# Fitting a Small Helical Protein to a Site of Phenylalanine, Arginine and Open Backbone

## The site and the first template

The target was the ferrous iron transporter FeoA-like domain-containing protein from Chloroflexota. The site asks for several kinds of chemistry at once. An exposed phenylalanine sits among glycines on a loop and calls for greasy cover. Arginines nearby carry positive charge and call for polar or acidic partners. Between them runs a stretch of strand and loop whose backbone can form hydrogen bonds with a partner. A binder has to meet all three demands with one small surface.

Target sequence: MIPLIQLQMGQSGMVRALHGGRHFVGRLAALGFTPGAPVTIVRNNGFGPIIVTVRDTQIALGRGEARRILVLLAEGQNGVTTG

The binder was a 94-residue helical miniprotein, and its starting sequence served as the first template.

Starting binder sequence: MDMYEIGKEILKTKDVKKLEKILKVFDELFKELIKKQPDDEEKKKREYRRLRRKFLKEKTPKSLFELFRFLSENFTFNGILPKYERKHEEVLNQ

Modelled complex:
Amino acid sequence: MIPLIQLQMGQSGMVRALHGGRHFVGRLAALGFTPGAPVTIVRNNGFGPIIVTVRDTQIALGRGEARRILVLLAEGQNGVTTG
Amino acid sequence: MDMYEIGKEILKTKDVKKLEKILKVFDELFKELIKKQPDDEEKKKREYRRLRRKFLKEKTPKSLFELFRFLSENFTFNGILPKYERKHEEVLNQ
């Protein structure tokens, strides 16, 4: 289980947990970041918001927000380490 | 969509009057973001004010970039980003 911010462009993960207060968790869940939702990284440029796809919608997340979204890497992606 | 480019242009900007105009755009952006995304609102307001005050004292590209980074770290930008990217571009091109 890893923070969403650590996924590379084109990689996908499934949301496992969100770390934050009630308002943060509720807001992100309303955007589609709920347990089991697949998320794909569209752009991650080092600073500035990261762009991901969730529920067929592109979302521009703050990088600090992406650190608080924990995912399981999709099976078969890279396969470098158990994930 | 040009938030990455805006950050790079801030660091290159030597004209303090331009930096102050960009601060005004950041103020508008922060007000809209915090209204729509009130999680940790009081902490975010305190940190924004601290970084804003630091810029007003130092008046350097680096201090304004810290404020840019704060905004880029702590908010979701869907729905309003193109509007503010255009406002920043207009200031930077003056």

In the starting model, helix 1 and helix 4 of the binder covered the target's Phe47. The loop before helix 3 faced the target's Arg27, and the end of helix 4 and the loop after it ran along the target's backbone from Ala60 to Glu65. Every structure and every outcome below was computed, not measured, so real experiments might show different effects on binding.

## Helix 4 and the loop that follows it

The first design combined two swaps, Phe65 to Leu in helix 4 and Phe75 to Tyr in the loop after it. It was inferior to the template by the score, so neither swap was kept. In the template, Phe65 lay against the target's Phe47, while Phe75 made a backbone-to-backbone hydrogen bond with the target's Gly62. The new model was too uncertain to show what replaced these contacts. Leucine is greasy but has no aromatic ring, which may have made it a poorer partner for Phe47. The pair was tested together, so the loss cannot be assigned to either swap.

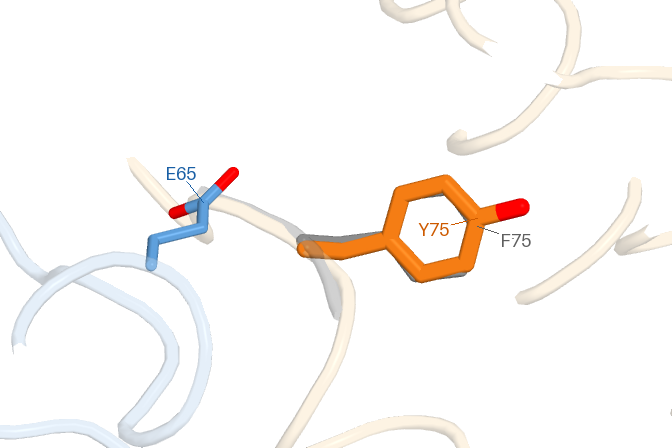
Close-up of Phe75 to Tyr near the target's Glu65, with the old side chain in gray, the new one in orange and the target's residues in blue. In every panel, a dashed line is a polar contact in that particular model; the text follows the consensus of the predictions, so the two can differ.

The second design carried four swaps: Gly7 to Val in helix 1, Gln37 to Asp in the loop before helix 3, Phe65 to Leu in helix 4, and Thr76 to Ile in the loop after helix 4. It was expected to be a weaker binder than the template, which stayed unchanged. Gly7 had only grazed Phe47. Gln37 had lain against Arg27 and hydrogen-bonded to it, and Thr76 had hydrogen-bonded to Arg27 and Glu65, with its own backbone adding a bond to Glu65. The new contacts could not be read with confidence. One plausible cost was at position 76, where isoleucine has no hydroxyl group and so cannot hydrogen-bond through its side chain. The four changes were never separated, so this remains a suggestion.

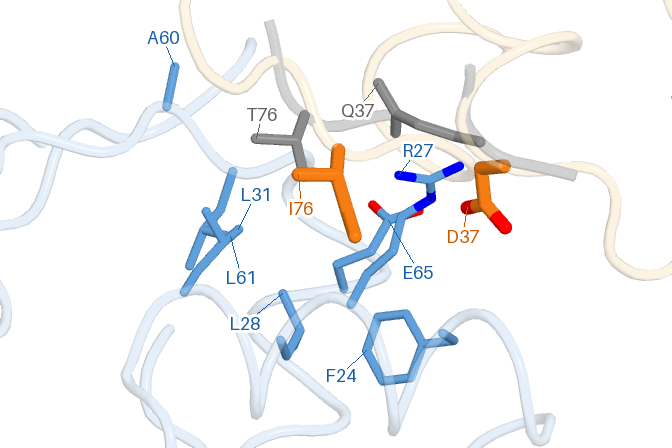
Close-up of Thr76 to Ile and Gln37 to Asp, with the target's Arg27, Leu31 and Glu65 among the residues drawn.

The third design brought together Gln37 to Glu and Asp40 to Gln in the loop before helix 3, with Ser72 to Val and Glu73 to Asn at the end of helix 4. By the score it was far inferior, and none of the four was carried forward. Asp40 had no steady contact to lose. Ser72 had touched Gly48 and paired backbone to backbone with Arg63. Glu73 had done more: it formed a salt bridge with Arg67, hydrogen-bonded through its side chain to the backbone of Gly64, and paired with Gly64 through its own backbone as well. Asparagine is neutral, so it could not have kept the salt bridge, and this may be part of the large drop. The model gave no reliable view of the new contacts, and the swaps came as a group.

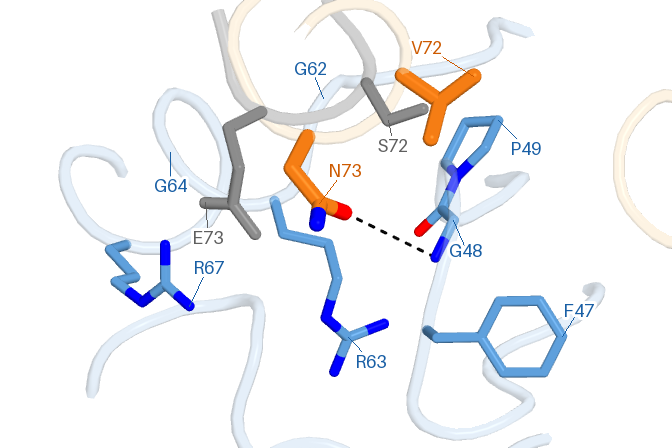
Close-up of Glu73 to Asn and Ser72 to Val, with the target's Gly48, Arg63, Gly64 and Arg67 among the residues drawn.

## Helix 5 and the loops around Arg27

The next design made one swap, Ile80 to Val in helix 5. It came out level with the template by the score, and the template was left as it was. Neither side chain had a steady contact with the target. Valine is also greasy and only slightly smaller than isoleucine, so a near-neutral result fits a position away from the interface.

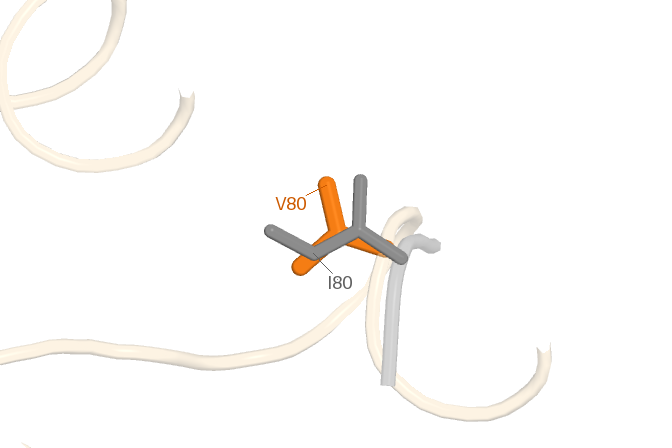
Close-up of Ile80 to Val, where no target residue is close enough to be drawn.

Four swaps followed in one design: Tyr4 to Asn in helix 1, Asp39 to Ile in the loop before helix 3, and Thr76 to Trp and Phe77 to Ile in the loop after helix 4. This design was expected to be a much weaker binder, and the template did not change. All four positions had been in contact with the target. Tyr4 covered Asn45 and Phe47. Asp39 sat against His23 and Phe24 and formed a salt bridge with Arg27. Thr76 hydrogen-bonded to Arg27 and Glu65, and Phe77 rested on Pro49 while its backbone paired with that of Ala60. Isoleucine has no charge, so the salt bridge from position 39 could not have survived, which probably hurt. How much each swap cost is unknown, because the new pose was unclear and the four were not tried apart.

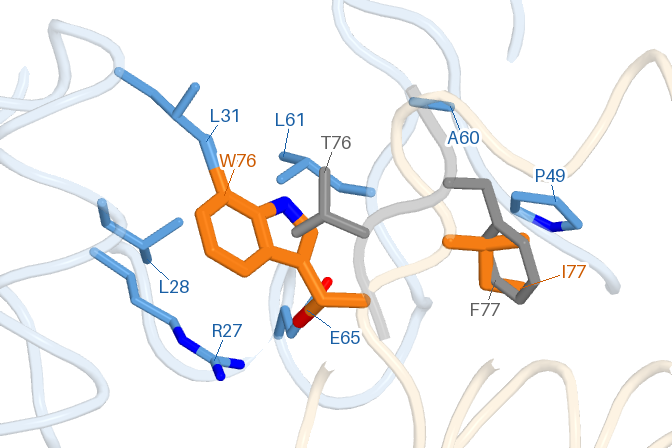
Close-up of Thr76 to Trp and Phe77 to Ile, with the target's Arg27, Pro49, Ala60 and Glu65 among the residues drawn.

The following design held a single swap, Gln37 to Asn, in the loop before helix 3. It was superior to the template by the score and became the new template, so Asn37 was carried forward. Glutamine had touched Arg27 and hydrogen-bonded to it, and asparagine did both as well. The two side chains end in the same amide group, but asparagine is shorter. The listed contacts therefore do not explain the gain. Because the swap was made alone, the gain does belong to it.

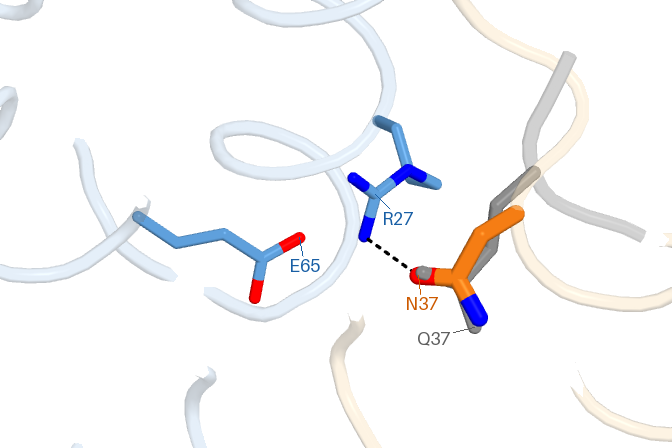
Close-up of Gln37 to Asn, with the target's Arg27 and Glu65 drawn.

## The helix faces around Phe47

Two swaps came next, Tyr4 to Met in helix 1 and Phe68 to Lys in helix 4. The design was far inferior by the score, and the template kept both aromatic residues. Met4 still touched Phe47 but no longer reached Asn45. Lys68 also stayed against Phe47, where Phe68 had been. Elsewhere, the binder's Lys8 lost its contact with Phe47, while Leu81 in helix 5 settled against Pro49, Ile51 and Ala60. Those added greasy contacts did not rescue the score. A likely reason is that lysine put a positive charge where a nonpolar ring had faced Phe47, though the change at Tyr4 may have contributed.

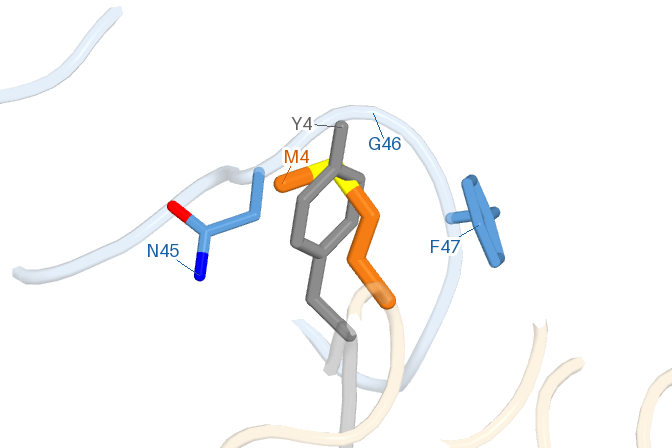
Close-up of Tyr4 to Met, with the target's Asn45, Gly46 and Phe47 drawn.

Ile80 to Val in helix 5 was then made again, this time on the template carrying Asn37. The result was once more about equal to the template, and the swap was not adopted. As before, neither residue had a steady contact with the target, so there was little at the interface for the change to disturb.

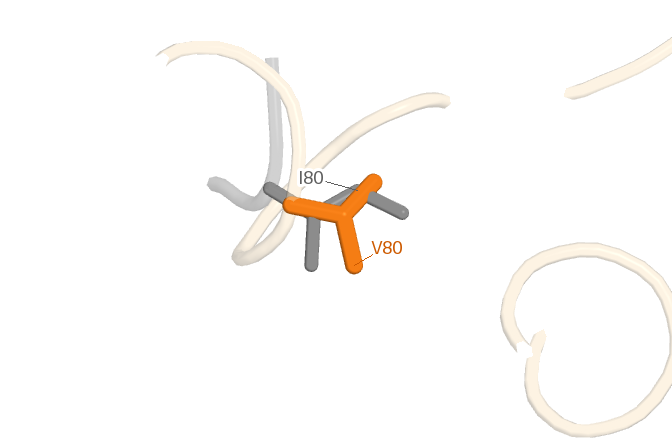
Close-up of Ile80 to Val on the template with Asn37, where no target residue is close enough to be drawn.

The next design changed helix 4 twice, with Phe68 to Ala and Glu73 to Pro. It was expected to be a much weaker binder, and the template stayed in place. Phe68 had covered Phe47. Glu73 had its salt bridge with Arg67, its side-chain hydrogen bond to the backbone of Gly64, and backbone pairing with Gly64 and Glu65. No trustworthy pose showed what remained. Proline has neither a charged side chain nor a backbone N–H to offer, so it could not have replaced all that glutamate did. Alanine also removed a large ring from position 68, and the two losses cannot be told apart.

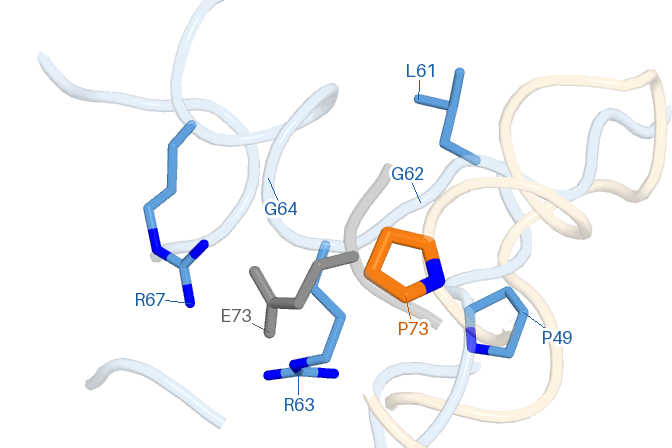
Close-up of Glu73 to Pro, with the variant laid onto the earlier design's pose and the target's Gly64 and Arg67 among the residues drawn.

One swap in helix 3, Tyr48 to Phe, made up the design after that. It matched the template closely by the score, and Tyr48 was retained. The swap removes a hydroxyl group, but neither residue had a steady contact with the target, so the hydroxyl had no visible role in the interface.

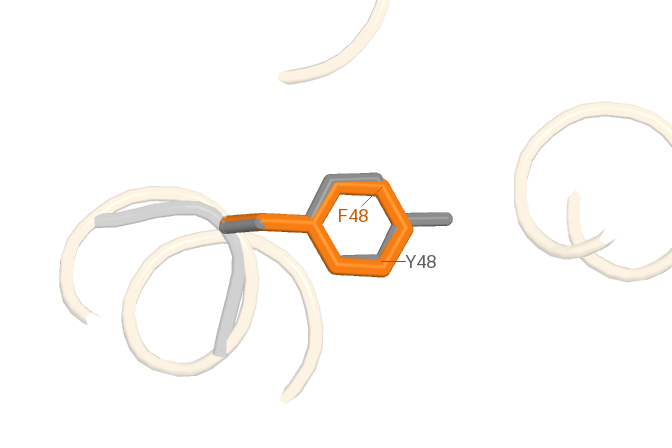
Close-up of Tyr48 to Phe, where no target residue is close enough to be drawn.

## The strand-pairing loop and the end of helix 4

The loop after helix 4 was changed next, with Phe75 to His alone. This design was inferior by the score, and Phe75 stayed in the template. Histidine kept the backbone-to-backbone hydrogen bond with Gly62. Nearby, Ser72 gained contact with Pro49 and Glu73 gained backbone pairing with Arg63, yet the score still fell. The contacts do not account for this. Histidine's ring is more polar than phenylalanine's, and that may suit the position less well.

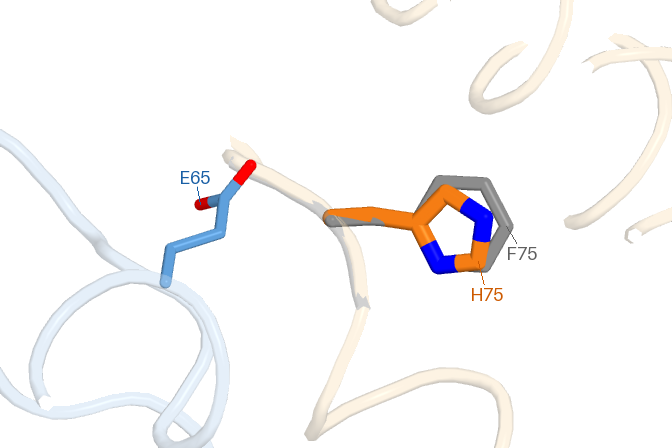
Close-up of Phe75 to His, with the target's Glu65 drawn.

A pair of charge reversals followed, Glu42 to Lys in helix 3 and Arg69 to Glu in helix 4. Together they left the predicted binding about where it was, and neither was carried forward. None of the side chains, old or new, had a steady contact with the target, which fits the flat result.

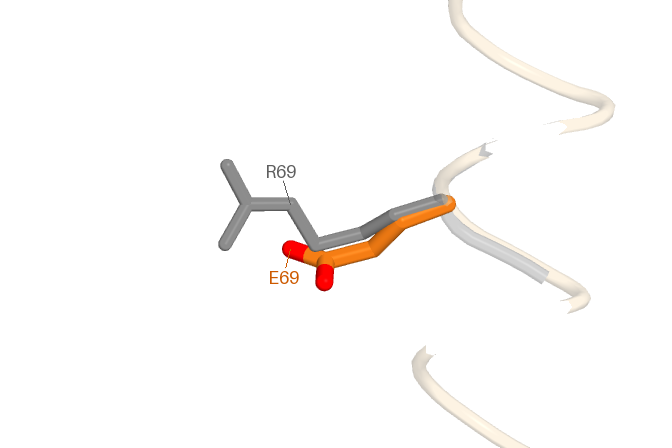
Close-up of Arg69 to Glu, where no target residue is close enough to be drawn.

The next design paired Leu64 to Ala with Glu73 to Asp, both in helix 4. It was expected to be a stronger binder than the template, and both swaps were carried forward. Position 64 had no steady contact before or after. Asp73 kept only the backbone pairing with Gly64, losing the salt bridge with Arg67 and the other bonds of Glu73. Lys8 also left Phe47, and Ser72 lost its contacts with Gly48 and Arg63. In return, Arg69 came to rest on Phe47, and Glu85 in helix 5 formed a salt bridge with Arg43. This mixed exchange does not clearly explain the gain, and the two swaps were not separated.

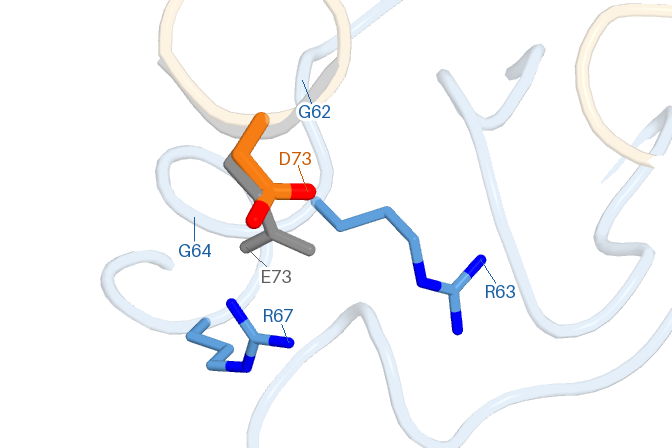
Close-up of Glu73 to Asp, with the target's Gly62, Arg63, Gly64 and Arg67 drawn.

Four swaps were then made on that template: Lys45 to Glu in helix 3, Pro61 to Ala and Asp73 to Glu in helix 4, and His88 to Leu in helix 5. The design was superior by the score, and all four entered the template. Positions 45, 61 and 88 had no steady contacts in either version. Glu73 regained the salt bridge with Arg67, the side-chain bond to the backbone of Gly64, and backbone pairing with Gly64 and Glu65, and it now also lay against Arg63. Lys8 returned to Phe47, and Ser72 recovered its contacts with Gly48 and Arg63. Asp2 lost a hydrogen bond to Asn45, and Arg69 moved off Phe47. Glutamate's longer side chain may have helped by reaching Arg67 again, but the other three swaps could also have contributed.

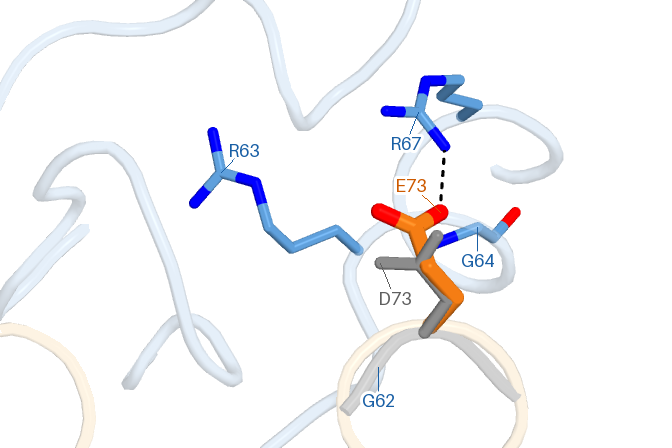
Close-up of Asp73 to Glu, with the target's Gly62, Arg63, Gly64 and Arg67 drawn.

## The outer helix faces and the edge of the Phe47 patch

Tyr48 to Phe in helix 3 and Ile80 to Val in helix 5 were next made together. The score barely distinguished this design from the template, which kept Tyr48 and Ile80. Neither position had a steady contact with the target before or after, in keeping with their earlier results.

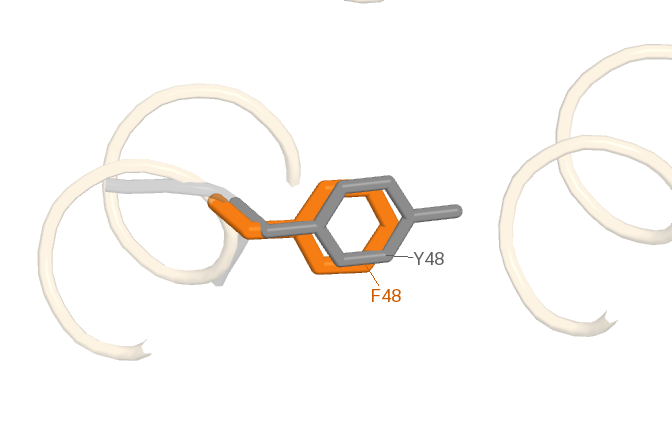
Close-up of Tyr48 to Phe, where no target residue is close enough to be drawn.

Leu81 to Ile, also in helix 5, was the only swap in the next design. It was expected to be a much weaker binder, and Leu81 was kept. Leucine had touched Pro49, Ile51 and Ala60 only lightly. Isoleucine sat more firmly on Pro49 and Ala60, but Phe68 lost its contact with Phe47. The two side chains are equally large and greasy but differ in shape, so a small shift in fit may have cost the more valuable aromatic contact.

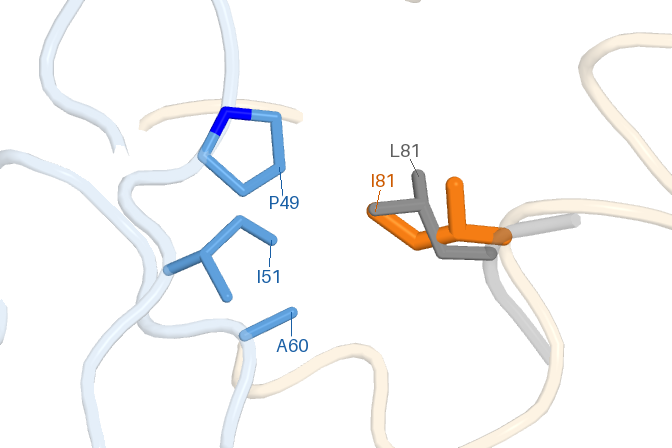
Close-up of Leu81 to Ile, with the target's Pro49, Ile51 and Ala60 drawn.

Another design joined Asn37 to Gln, in the loop before helix 3, with Phe68 to Tyr in helix 4. It was inferior by the score, and the template stood. Gln37 still touched Arg27 and hydrogen-bonded to it, Tyr68 still covered Phe47, and Ser72 gained contact with Pro49. The listed contacts therefore do not show why the score fell. The result agrees with the earlier gain from Gln37 to Asn, but tyrosine's added hydroxyl may also have mattered.

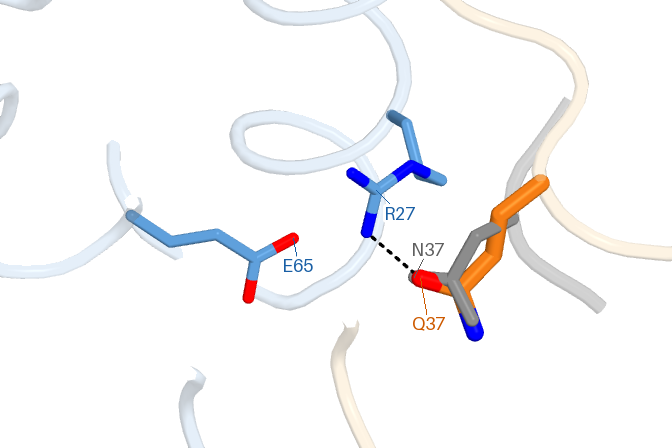
Close-up of Asn37 to Gln, with the target's Arg27 and Glu65 drawn.

## The final design

The best design overall was the last template. It differed from the starting binder by Gln37 to Asn, Lys45 to Glu, Pro61 to Ala, Leu64 to Ala and His88 to Leu, while position 73 had returned to its original glutamate. By the score it was far superior to the start.

Final binder sequence: MDMYEIGKEILKTKDVKKLEKILKVFDELFKELIKKNPDDEEKKEREYRRLRRKFLKEKTAKSAFELFRFLSENFTFNGILPKYERKLEEVLNQ

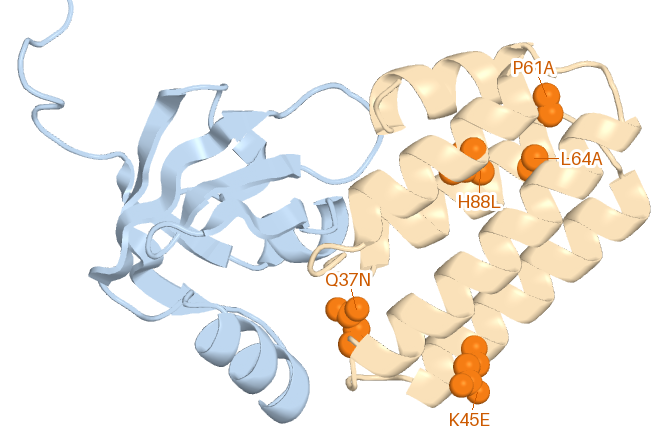
The whole final complex, with the target in pale blue, the binder in pale orange, and the side chains that differ from the start as orange spheres.

## What this target wants from a binder

The predictions favored a greasy, largely aromatic cover for the target's Phe47. In the final model, Tyr4, Leu11, Phe65 and Phe68 supplied it, with help from Lys8. Leucine at 65, and lysine, alanine or tyrosine at 68, appeared only in designs that lost ground. Each came with other swaps, so the case for phenylalanine there is consistent but not isolated. Leu81, at the edge of this patch, has firmer support, since isoleucine alone brought a large predicted loss.

Around the target's Arg27, the predictions favored a short amide at position 37. Asparagine beat glutamine when tested alone, while aspartate and glutamate appeared only in losing groups. Asp39 added a negative charge facing the same arginine, and the one design without it fared much worse, though three other swaps came with it. Thr76 suited its place with a hydroxyl group, and the greasy replacements tried there belonged to losing groups.

Along the target's backbone from Ala60 to Glu65, the models favored keeping the pairing made by Ser72, Glu73, Phe75, Thr76 and Phe77. Histidine at 75 scored worse by itself even with its backbone bond intact, so pairing alone was not enough. At position 73, glutamate could pair with the backbone and also meet the charge of Arg67. Asparagine and proline there came in designs that fell sharply, while aspartate was part of one that improved, so the preference for glutamate is reasonable but not proven.

Positions 48 and 80, away from the contacts, tolerated the conservative swaps tried. The predictions therefore favor spending changes there on other needs, and guarding the aromatic cover, the partners of Arg27 and Arg67, and the paired backbone.